Interviewer: This site on 2-hydroxychromene-2-carboxylate isomerase mixes hydrophobic helical surface with acidic, basic and amide side chains. How does a binder cover the greasy parts without leaving polar groups stranded?

The target sequence is: MISIDYFMSHGSPWTFLGHGRLGELIKKFNVNLNMYPVNYGEIFPISGGLPVSKRPPQRQNLRLQELNRWSKFLNIKLNPQPKFFPSKSVLPSLIIIAAKIQKVENYFELADNIMNSLWVRNQDVDNEDVLINILNLMNLNSKKIISFAKSEECKKIFEEYTQLAIKKNVFGAPTYIINDQIYWGQDRLDFVERHLLSLN

The starting minibinder, 83 residues long, is: QLDLQRAFRTGFRSPSSLAAYIVLDVAAGLVPAEEVTDQMEAVRAEGYGDDVAELHRTLMQLVDRLPDPNVAELKRRLERLAV

Predicted structure:
């Protein structure tokens, strides 16, 4: 069974834009997915990355153009400047981790719904009540998931995933890794698919 | 934008995840309730009857959990949909 390491953040519009297609590839190739929500705030200083607001104006302008371009090309609705960006809380990442650790089968779709709330629905994903609504509508035990998400154990797992990303030379979101080959960005999913095909 | 034909063809979302996605989008005003039921009828005619029946059941379980006028309209339309 082919494995993909998937390093991501709900706060990345490129993670959002690629997430659905990654889900299709996982099913098509029967992939074992290792999904790692990580803290890019710890990764960027090591790898020379910058938060969006601190990037040069030329790069900020291109980013907005590219978000519009990719949204139209992929036919995926996205607000390039959503009301509650950047997401400043780690709670959405901790909730995704908690769902994964508690073996919630649809934790991949949980991440998708959280990202839709940020990038499409203009909802504040730093607000716990917004996250509770998503969990409840997905018929998940929000009390059990959030209780673990807030635990020191879950925070330690989040830090361990972040250190794993650093060890594996991850510097941006999303990053897909197959057999130590690094693919950075949703626009590299064509190469991810070609790699999966080569392993038949 | 909602695309039930693609959702059922690719099948990567569970019925509960798809239903939650739909209810959240309807509540946010992104998808009219009429479009949800129109697409359900269209894809049922294309051979996705079992998927539509599962989605209908799952949506009916959710529409009372979120007090919202758009979701209330979705509930009324789902109640009228032949299953």
């Amino acid at each position: 069974m082919i494995s993909i390491d998937y390093f991501m953040s709900h706060g990345s519009p490129w993670t959002f834009l690629g997430h659905g297609r990654l889900g299709e590839l996982i099913k098509k190739f029967n992939v074992n997915l290792n999904m790692y929500p990580v803290n890019y705030g710890e990764i960027f200083p090591i790898s020379g990355g910058l938060p969006v607001s601190k990037r040069p104006p030329q790069r900020q302008n291109l980013r907005l153009q590219e978000l519009n371009r990719w949204s139209k090309f992929l036919n995926i609705k996205l607000n390039p400047q959503p009301k509650f960006f950047p997401s400043k809380s780690v709670l959405p990442s901790l909730i995704i981790i908690a769902a994964k650790i508690q073996k919630v089968e649809n934790y991949f779709e949980l991440a998708d719904n959280i990202m839709n709330s940020l990038w499409v629905r203009n909802q504040d994903v730093d607000n716990e009540d917004v996250l509770i609504n998503i969990l409840n509508l997905m018929n998940l035990n929000s009390k059990k998931i959030i209780s673990f998400a807030k635990s020191e154990e879950c925070k330690k797992i989040f830090e361990e995933y972040t250190q794993l990303a650093i060890k594996k030379n991850v510097f941006g979101a999303p990053t897909y890794i197959i057999n130590d080959q690094i693919y950075w960005g949703q626009d590299r999913l064509d190469f991810v698919e070609r790699h999966l095909l080569s392993l038949n | 934008q909602l695309d039930l034909q693609r959702a059922f063809r690719t099948g990567f979302r569970s019925p509960s995840s798809l239903a939650a996605y739909i209810v959240l989008d309807v509540a946010a005003g992104l998808v009219p309730a009429e479009e949800v039921t129109d697409q359900m009828e269209a894809v049922r005619a294309e051979g996705y009857g079992d998927d539509v029946a599962e989605l209908h059941r799952t949506l009916m379980q959710l529409v009372d959990r979120l007090p919202d006028p758009n979701v209330a309209e979705l509930k009324r339309r789902l109640e009228r949909l032949a299953v």

Designer: Its second helix lays Ala20 and Leu24 against target Leu137, while binder Arg6, Arg13 and Asp25 form salt bridges with target Glu24, Asp112 and Arg121, respectively. All structures and binding effects here are computed, and only experiments could confirm them.

Interviewer: What does Ala20Tyr do to the binder?

Designer: It underperforms the start by a wide margin in silico. Alanine sits against target Leu137 and Met138, whereas the mutant has no reliable predicted placement. The ring probably needs more room than is available.

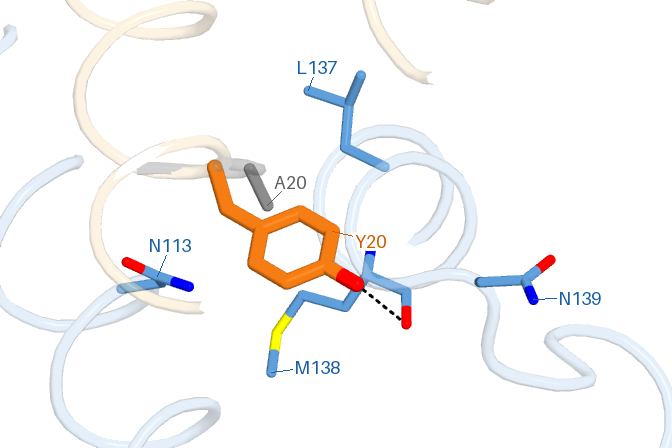
Ala20Tyr, with the old side chain gray, the new one orange, and target residues including Leu137 and Met138 blue. Each close-up shows one of several predicted models, with close polar atoms joined by dashes; the text goes by what most predictions agree on, which may be fewer bonds.

Interviewer: And Ala20Trp+Asp25Glu?

Designer: This also underperforms badly, with no convincing complex. Tryptophan may crowd target Leu137 and Met138, and the longer glutamate may upset the salt bridge to target Arg121, but their effects cannot be separated.

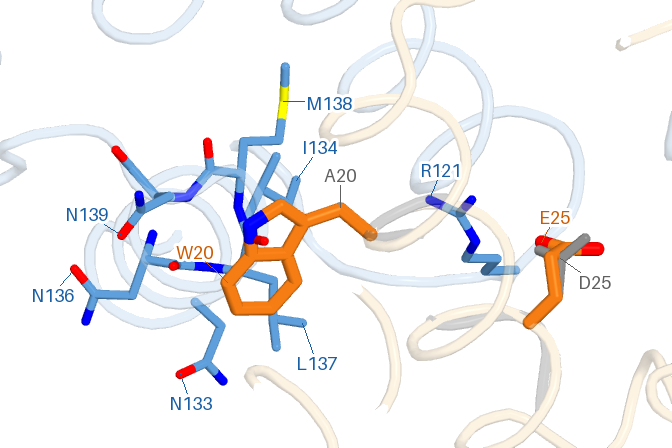
Ala20Trp+Asp25Glu overlaid on the earlier pose, near target Arg121, Leu137 and Met138.

Interviewer: What about Tyr21Phe+Leu30Glu?

Designer: It roughly matches the start. Binder Phe21 keeps tyrosine's contact with target Asn116 and adds Asn113. In the loop after the second helix, Glu30 still rests on target Val120 and Arg121 and gains a salt bridge to Lys77. The extra contacts bring no net predicted benefit.

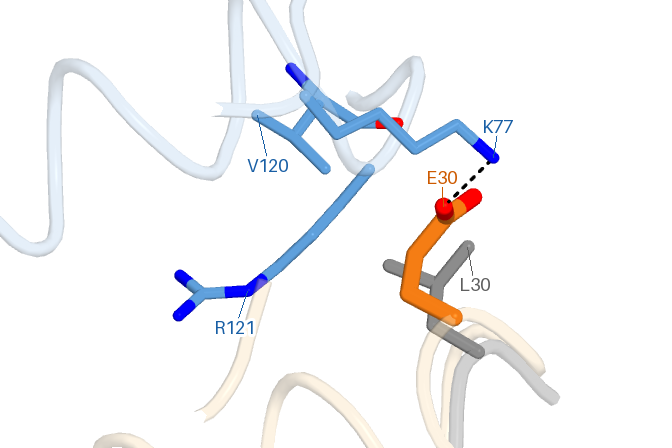
Leu30Glu beside target Lys77, Val120 and Arg121.

Interviewer: How does Gly11Asn+Leu24Ile fare?

Designer: It underperforms severely and finds no dependable pose. Originally, the backbone of binder Gly11 hydrogen-bonds to target Lys27, and Leu24 lies against target Arg121 and Leu137. Asparagine could restrict the loop, or isoleucine, which branches next to the backbone, could fit the helix poorly.

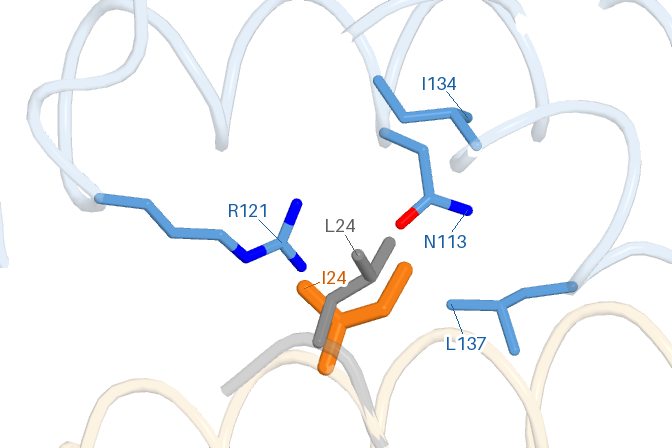
Leu24Ile among target Asn113, Arg121, Ile134 and Leu137.

Interviewer: And Leu30Ile alone?

Designer: That outperforms the start in silico and becomes the best design so far. Isoleucine keeps leucine's contacts with target Val120 and Arg121 and also reaches Lys77. Lysine and arginine have hydrocarbon stems beneath their charged tips, and this shape may fit those better.

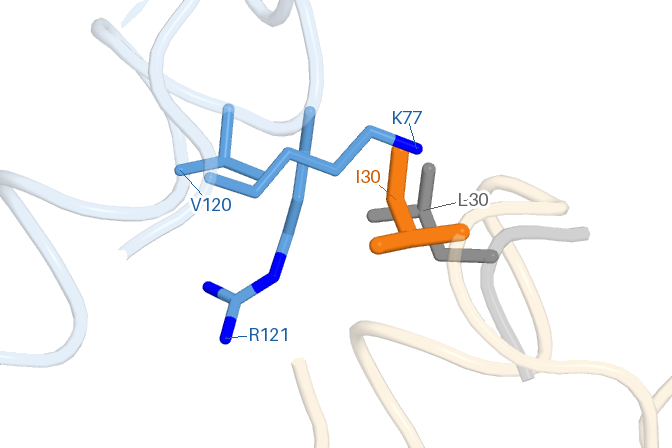
Leu30Ile with target Lys77, Val120 and Arg121.

Interviewer: With Ile30 carried forward, what does Leu24Pro+Asp25Pro do?

Designer: It heavily underperforms the best design so far, and its placement is uncertain. It removes both the leucine touching target Arg121, Ile134 and Leu137 and the aspartate paired with that arginine. Proline lacks a backbone hydrogen-bond donor, so two in succession probably break the second helix.

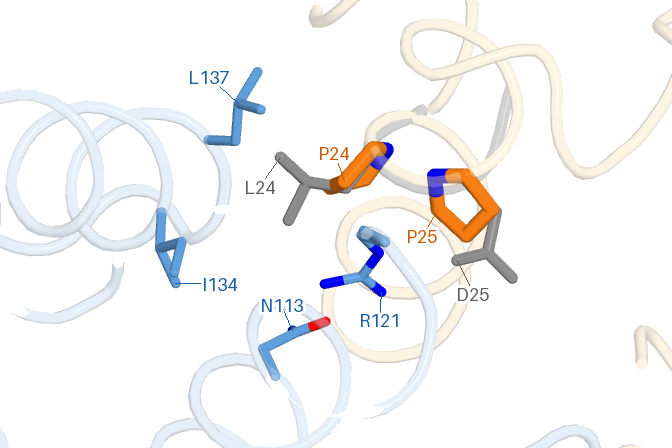
Leu24Pro+Asp25Pro overlaid on the earlier pose, near target Arg121, Ile134 and Leu137.

Interviewer: What happens with Ala20Arg?

Designer: The mutant underperforms. Arginine retains alanine's contacts with target Leu137 and Met138 and adds a salt bridge to Glu109, but binder Arg6 and Thr10 lose target Glu24. Accommodating the long side chain may shift the binder at the first helix's expense.

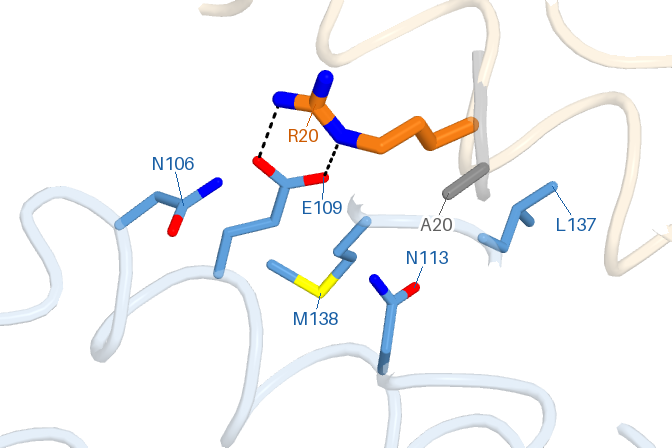
Ala20Arg with target Glu109, Leu137 and Met138.

Interviewer: And Ala20Ile?

Designer: It underperforms by a large margin. Isoleucine keeps target Leu137 but loses Met138. Binder Arg65 and Leu66 gain contacts, while the links to target Glu24 and Lys27 from binder Arg6, Thr10 and Gly11 disappear. Even hydrophobic bulk seems to tilt the binder here.

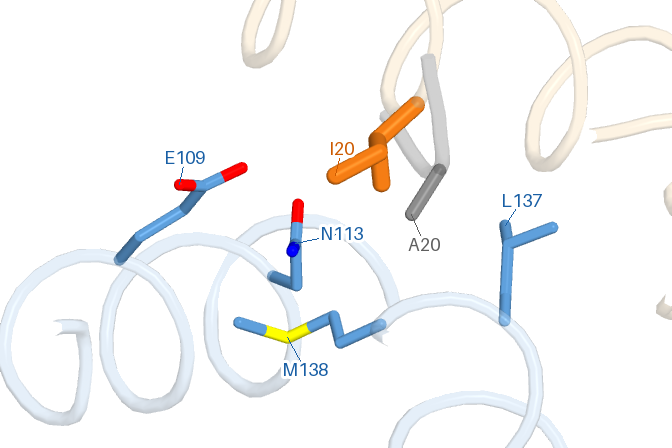
Ala20Ile with target Asn113, Leu137 and Met138.

Interviewer: How about Ser14Val+Ile30Val?

Designer: This pair outperforms the best design so far, and both mutations carry forward. In the loop before the second helix, Val14 keeps serine's backbone hydrogen bond to target Glu109 and adds packing against Asn106. Binder Val30 stays on target Val120 and Arg121, trading its packing on Lys77 for a backbone hydrogen bond. Binder Phe12 also gains contact with target Glu24 and Lys27. Either valine could be responsible.

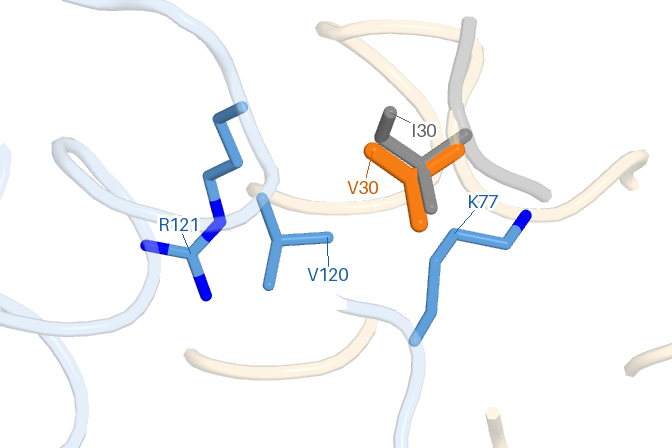
Ile30Val beside target Lys77, Val120 and Arg121.

Interviewer: What comes of Leu24Ile+Arg65Ala?

Designer: It greatly underperforms in silico, without a trustworthy pose. Alanine cannot supply arginine's hydrogen bond to target Asn139, and isoleucine reshapes the side chain facing target Arg121, Ile134 and Leu137. Both Leu24Ile mutants fare badly, which casts suspicion on that mutation without isolating it.

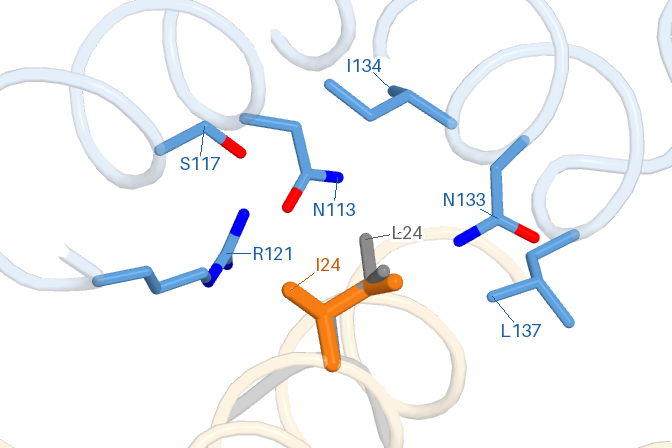
Leu24Ile overlaid on the earlier pose, near target Arg121, Ile134 and Leu137.

Interviewer: And Ala28Ser+Leu66Phe?

Designer: That underperforms sharply. Serine touches target Arg121 as alanine does. Binder Leu66, in a loop, only grazes target Asn133 and Leu137, whereas phenylalanine settles against the latter. Binder Arg65 loses its hydrogen bond to target Asn139, but these modest changes hardly explain so large a drop.

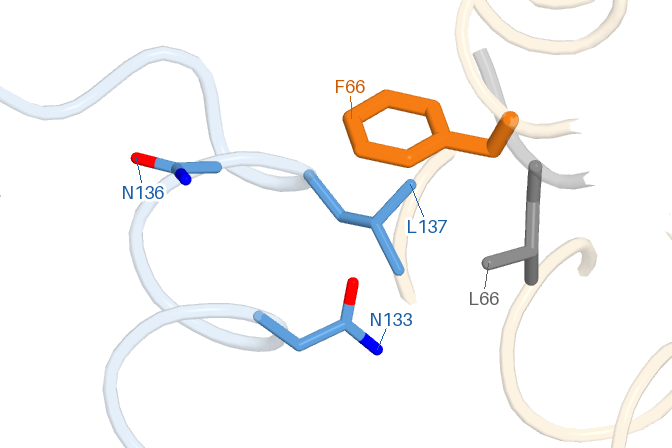
Leu66Phe near target Asn133, Asn136 and Leu137.

Interviewer: What does Phe12Lys+Val30Trp give?

Designer: A mutant that underperforms drastically and cannot be placed with confidence. Binder Phe12 covers target Gly20, Gly23, Glu24 and Lys27, where the glycines offer a flat surface that lysine may suit less well. Tryptophan could also be too large for valine's place against target Val120 and Arg121.

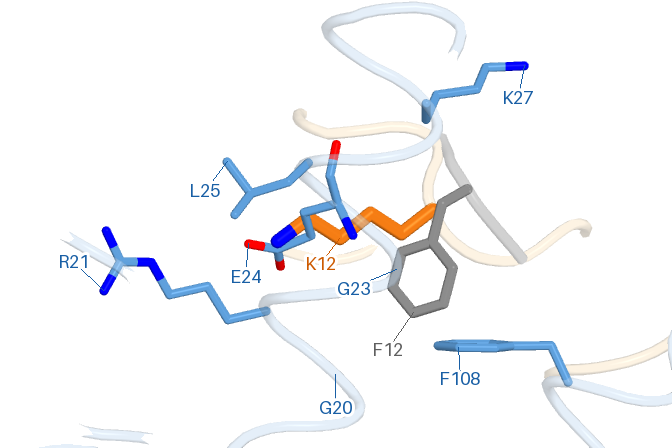
Phe12Lys overlaid on the earlier pose, near target Gly20, Gly23, Glu24 and Lys27.

Interviewer: And Phe12Ala?

Designer: It underperforms. Alanine gives up the ring's broad coverage and only brushes target Lys27 and Glu109. Binder Thr10 also loses target Glu24, and Val14 loses its backbone bond to target Glu109, suggesting that the ring steadies this loop.

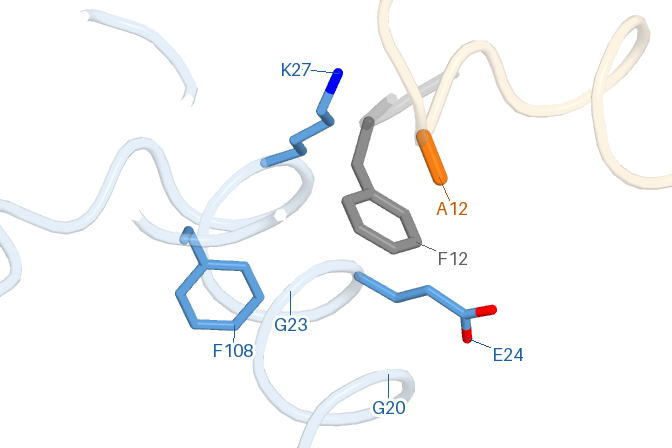
Phe12Ala facing target Gly20, Gly23, Glu24 and Lys27.

Interviewer: How does Arg13Glu+Leu24Asp do?

Designer: It underperforms by a long way, with no credible docking. Glutamate replaces the arginine paired with target Asp112, inviting repulsion, while aspartate puts a charge where leucine covers target Ile134 and Leu137. Either could be costly.

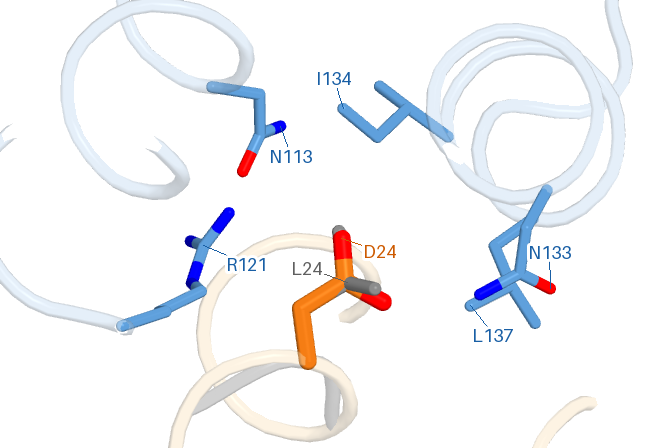
Leu24Asp overlaid on the earlier pose, near target Arg121, Ile134 and Leu137.

Interviewer: What about Phe12Ala+Tyr21Gly?

Designer: In silico it outperforms the best design so far and takes its place. Binder Ala12 keeps only target Glu24 from the ring's contacts. Gly21 gives up tyrosine's packing and hydrogen bond with target Asn116 and scarcely meets the target. Meanwhile, binder Arg13 gains a salt bridge to target Glu109, and Val14 packs against that same glutamate. Since Phe12Ala alone underperforms, Tyr21Gly makes the difference in this background, perhaps by letting the binder settle differently.

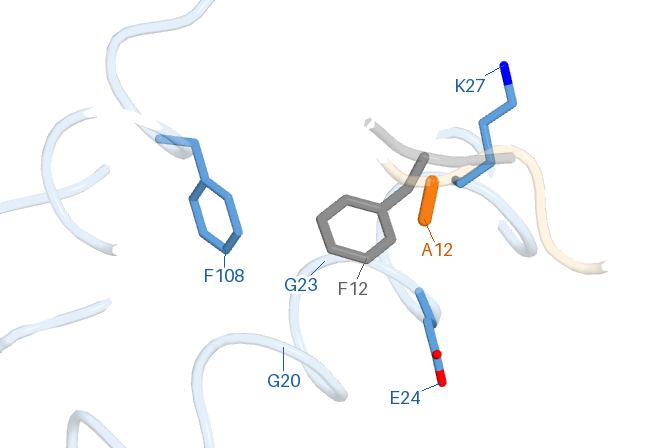
Phe12Ala with target Gly23, Glu24, Lys27 and Phe108.

Interviewer: From there, what does Arg6Met+Gly21Lys do?

Designer: It underperforms substantially. Methionine forfeits the salt bridge to target Glu24 and finds no lasting partner, while lysine, like glycine, only skims the target. Binder Thr10 and Ala12 also lose that glutamate. The missing charge pair is a plausible cause, though added bulk at binder position 21 may contribute.

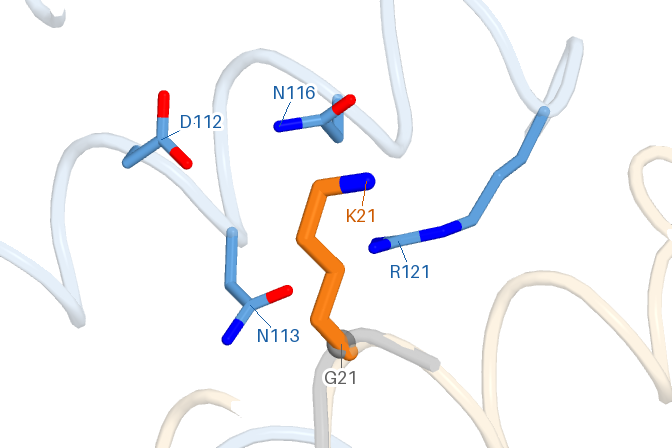
Gly21Lys near target Asp112, Asn113, Asn116 and Arg121.

Interviewer: And Leu24Gln+Ala28Gln?

Designer: This mutant underperforms severely, leaving no well-defined complex. Both original residues touch target Arg121, and leucine also covers Ile134 and Leu137. Glutamine may be too polar for binder position 24, too large for position 28, or both.

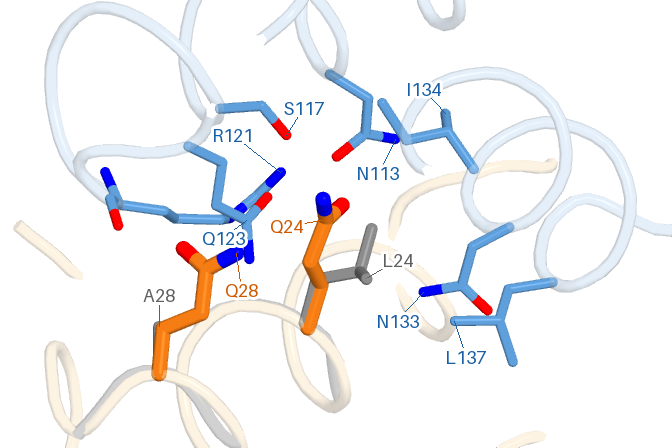
Leu24Gln+Ala28Gln overlaid on the earlier pose, near target Arg121, Ile134 and Leu137.

Interviewer: What happens with Gln1Met+Thr10Gly?

Designer: It underperforms in silico. Binder Gln1 hydrogen-bonds to target Asn75 and lies against Lys77, while methionine hardly reaches either. Glycine exchanges threonine's packing on target Glu24 for a backbone bond to Lys27, and binder Val14 loses its packing on target Asn106 and its bond to Glu109. Either mutation might loosen this part of the interface.

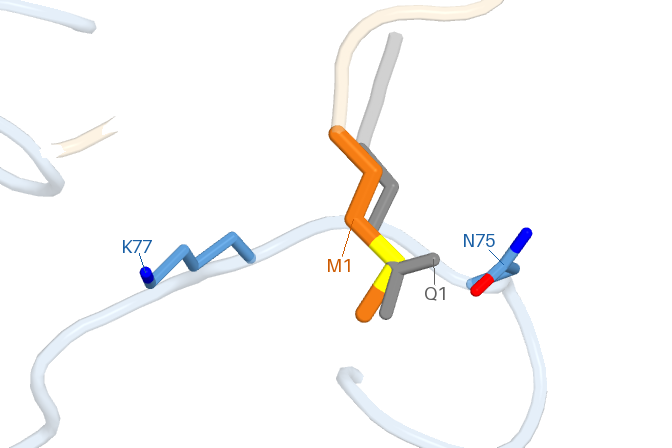
Gln1Met beside target Asn75 and Lys77.

Interviewer: Which design is best overall?

Designer: The one carrying Phe12Ala+Ser14Val+Tyr21Gly+Leu30Val relative to the start. It far outperforms the start in silico, with a confidently predicted interface.

Its sequence is: QLDLQRAFRTGARVPSSLAAGIVLDVAAGVVPAEEVTDQMEAVRAEGYGDDVAELHRTLMQLVDRLPDPNVAELKRRLERLAV

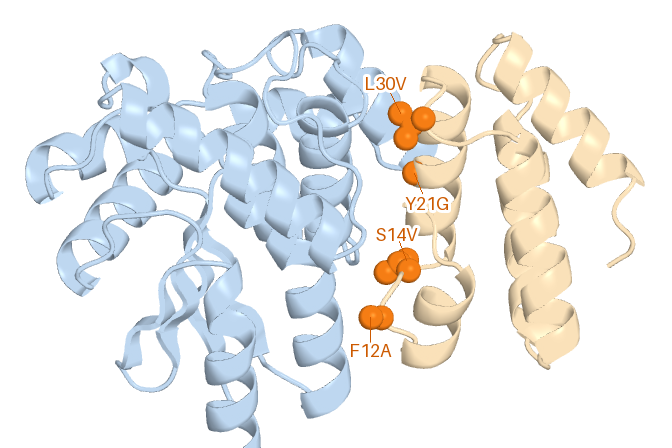
The whole final complex, with the target pale blue, the binder pale orange and side chains that differ from the start as orange spheres.

Interviewer: So what does this target want from a binder?

Designer: The predictions favor a closely fitted hydrophobic center, with a small alanine at binder position 20 against target Leu137 and Met138, and leucine at 24 against target Arg121, Ile134 and Leu137. The case for that leucine rests on paired mutations only. Binder Ala28 and a branched hydrophobic residue at 30 extend the packing around target Arg121. The best design also has valine at 14 and glycine at 21, and alanine at 12 is supported only alongside that glycine.

Around the center, the predictions favor keeping complementary polar partners: binder Arg6 with target Glu24, Arg13 with target Glu109 and Asp112, Asp25 with target Arg121, Gln1 with target Asn75, and Arg65 with target Asn139. They argue against bulk at binder position 20 and, less directly, against polar residues at 24, prolines in the second helix and the removal of those charge pairs. A new local contact is a poor guide by itself, because it can come with losses across the rest of the interface.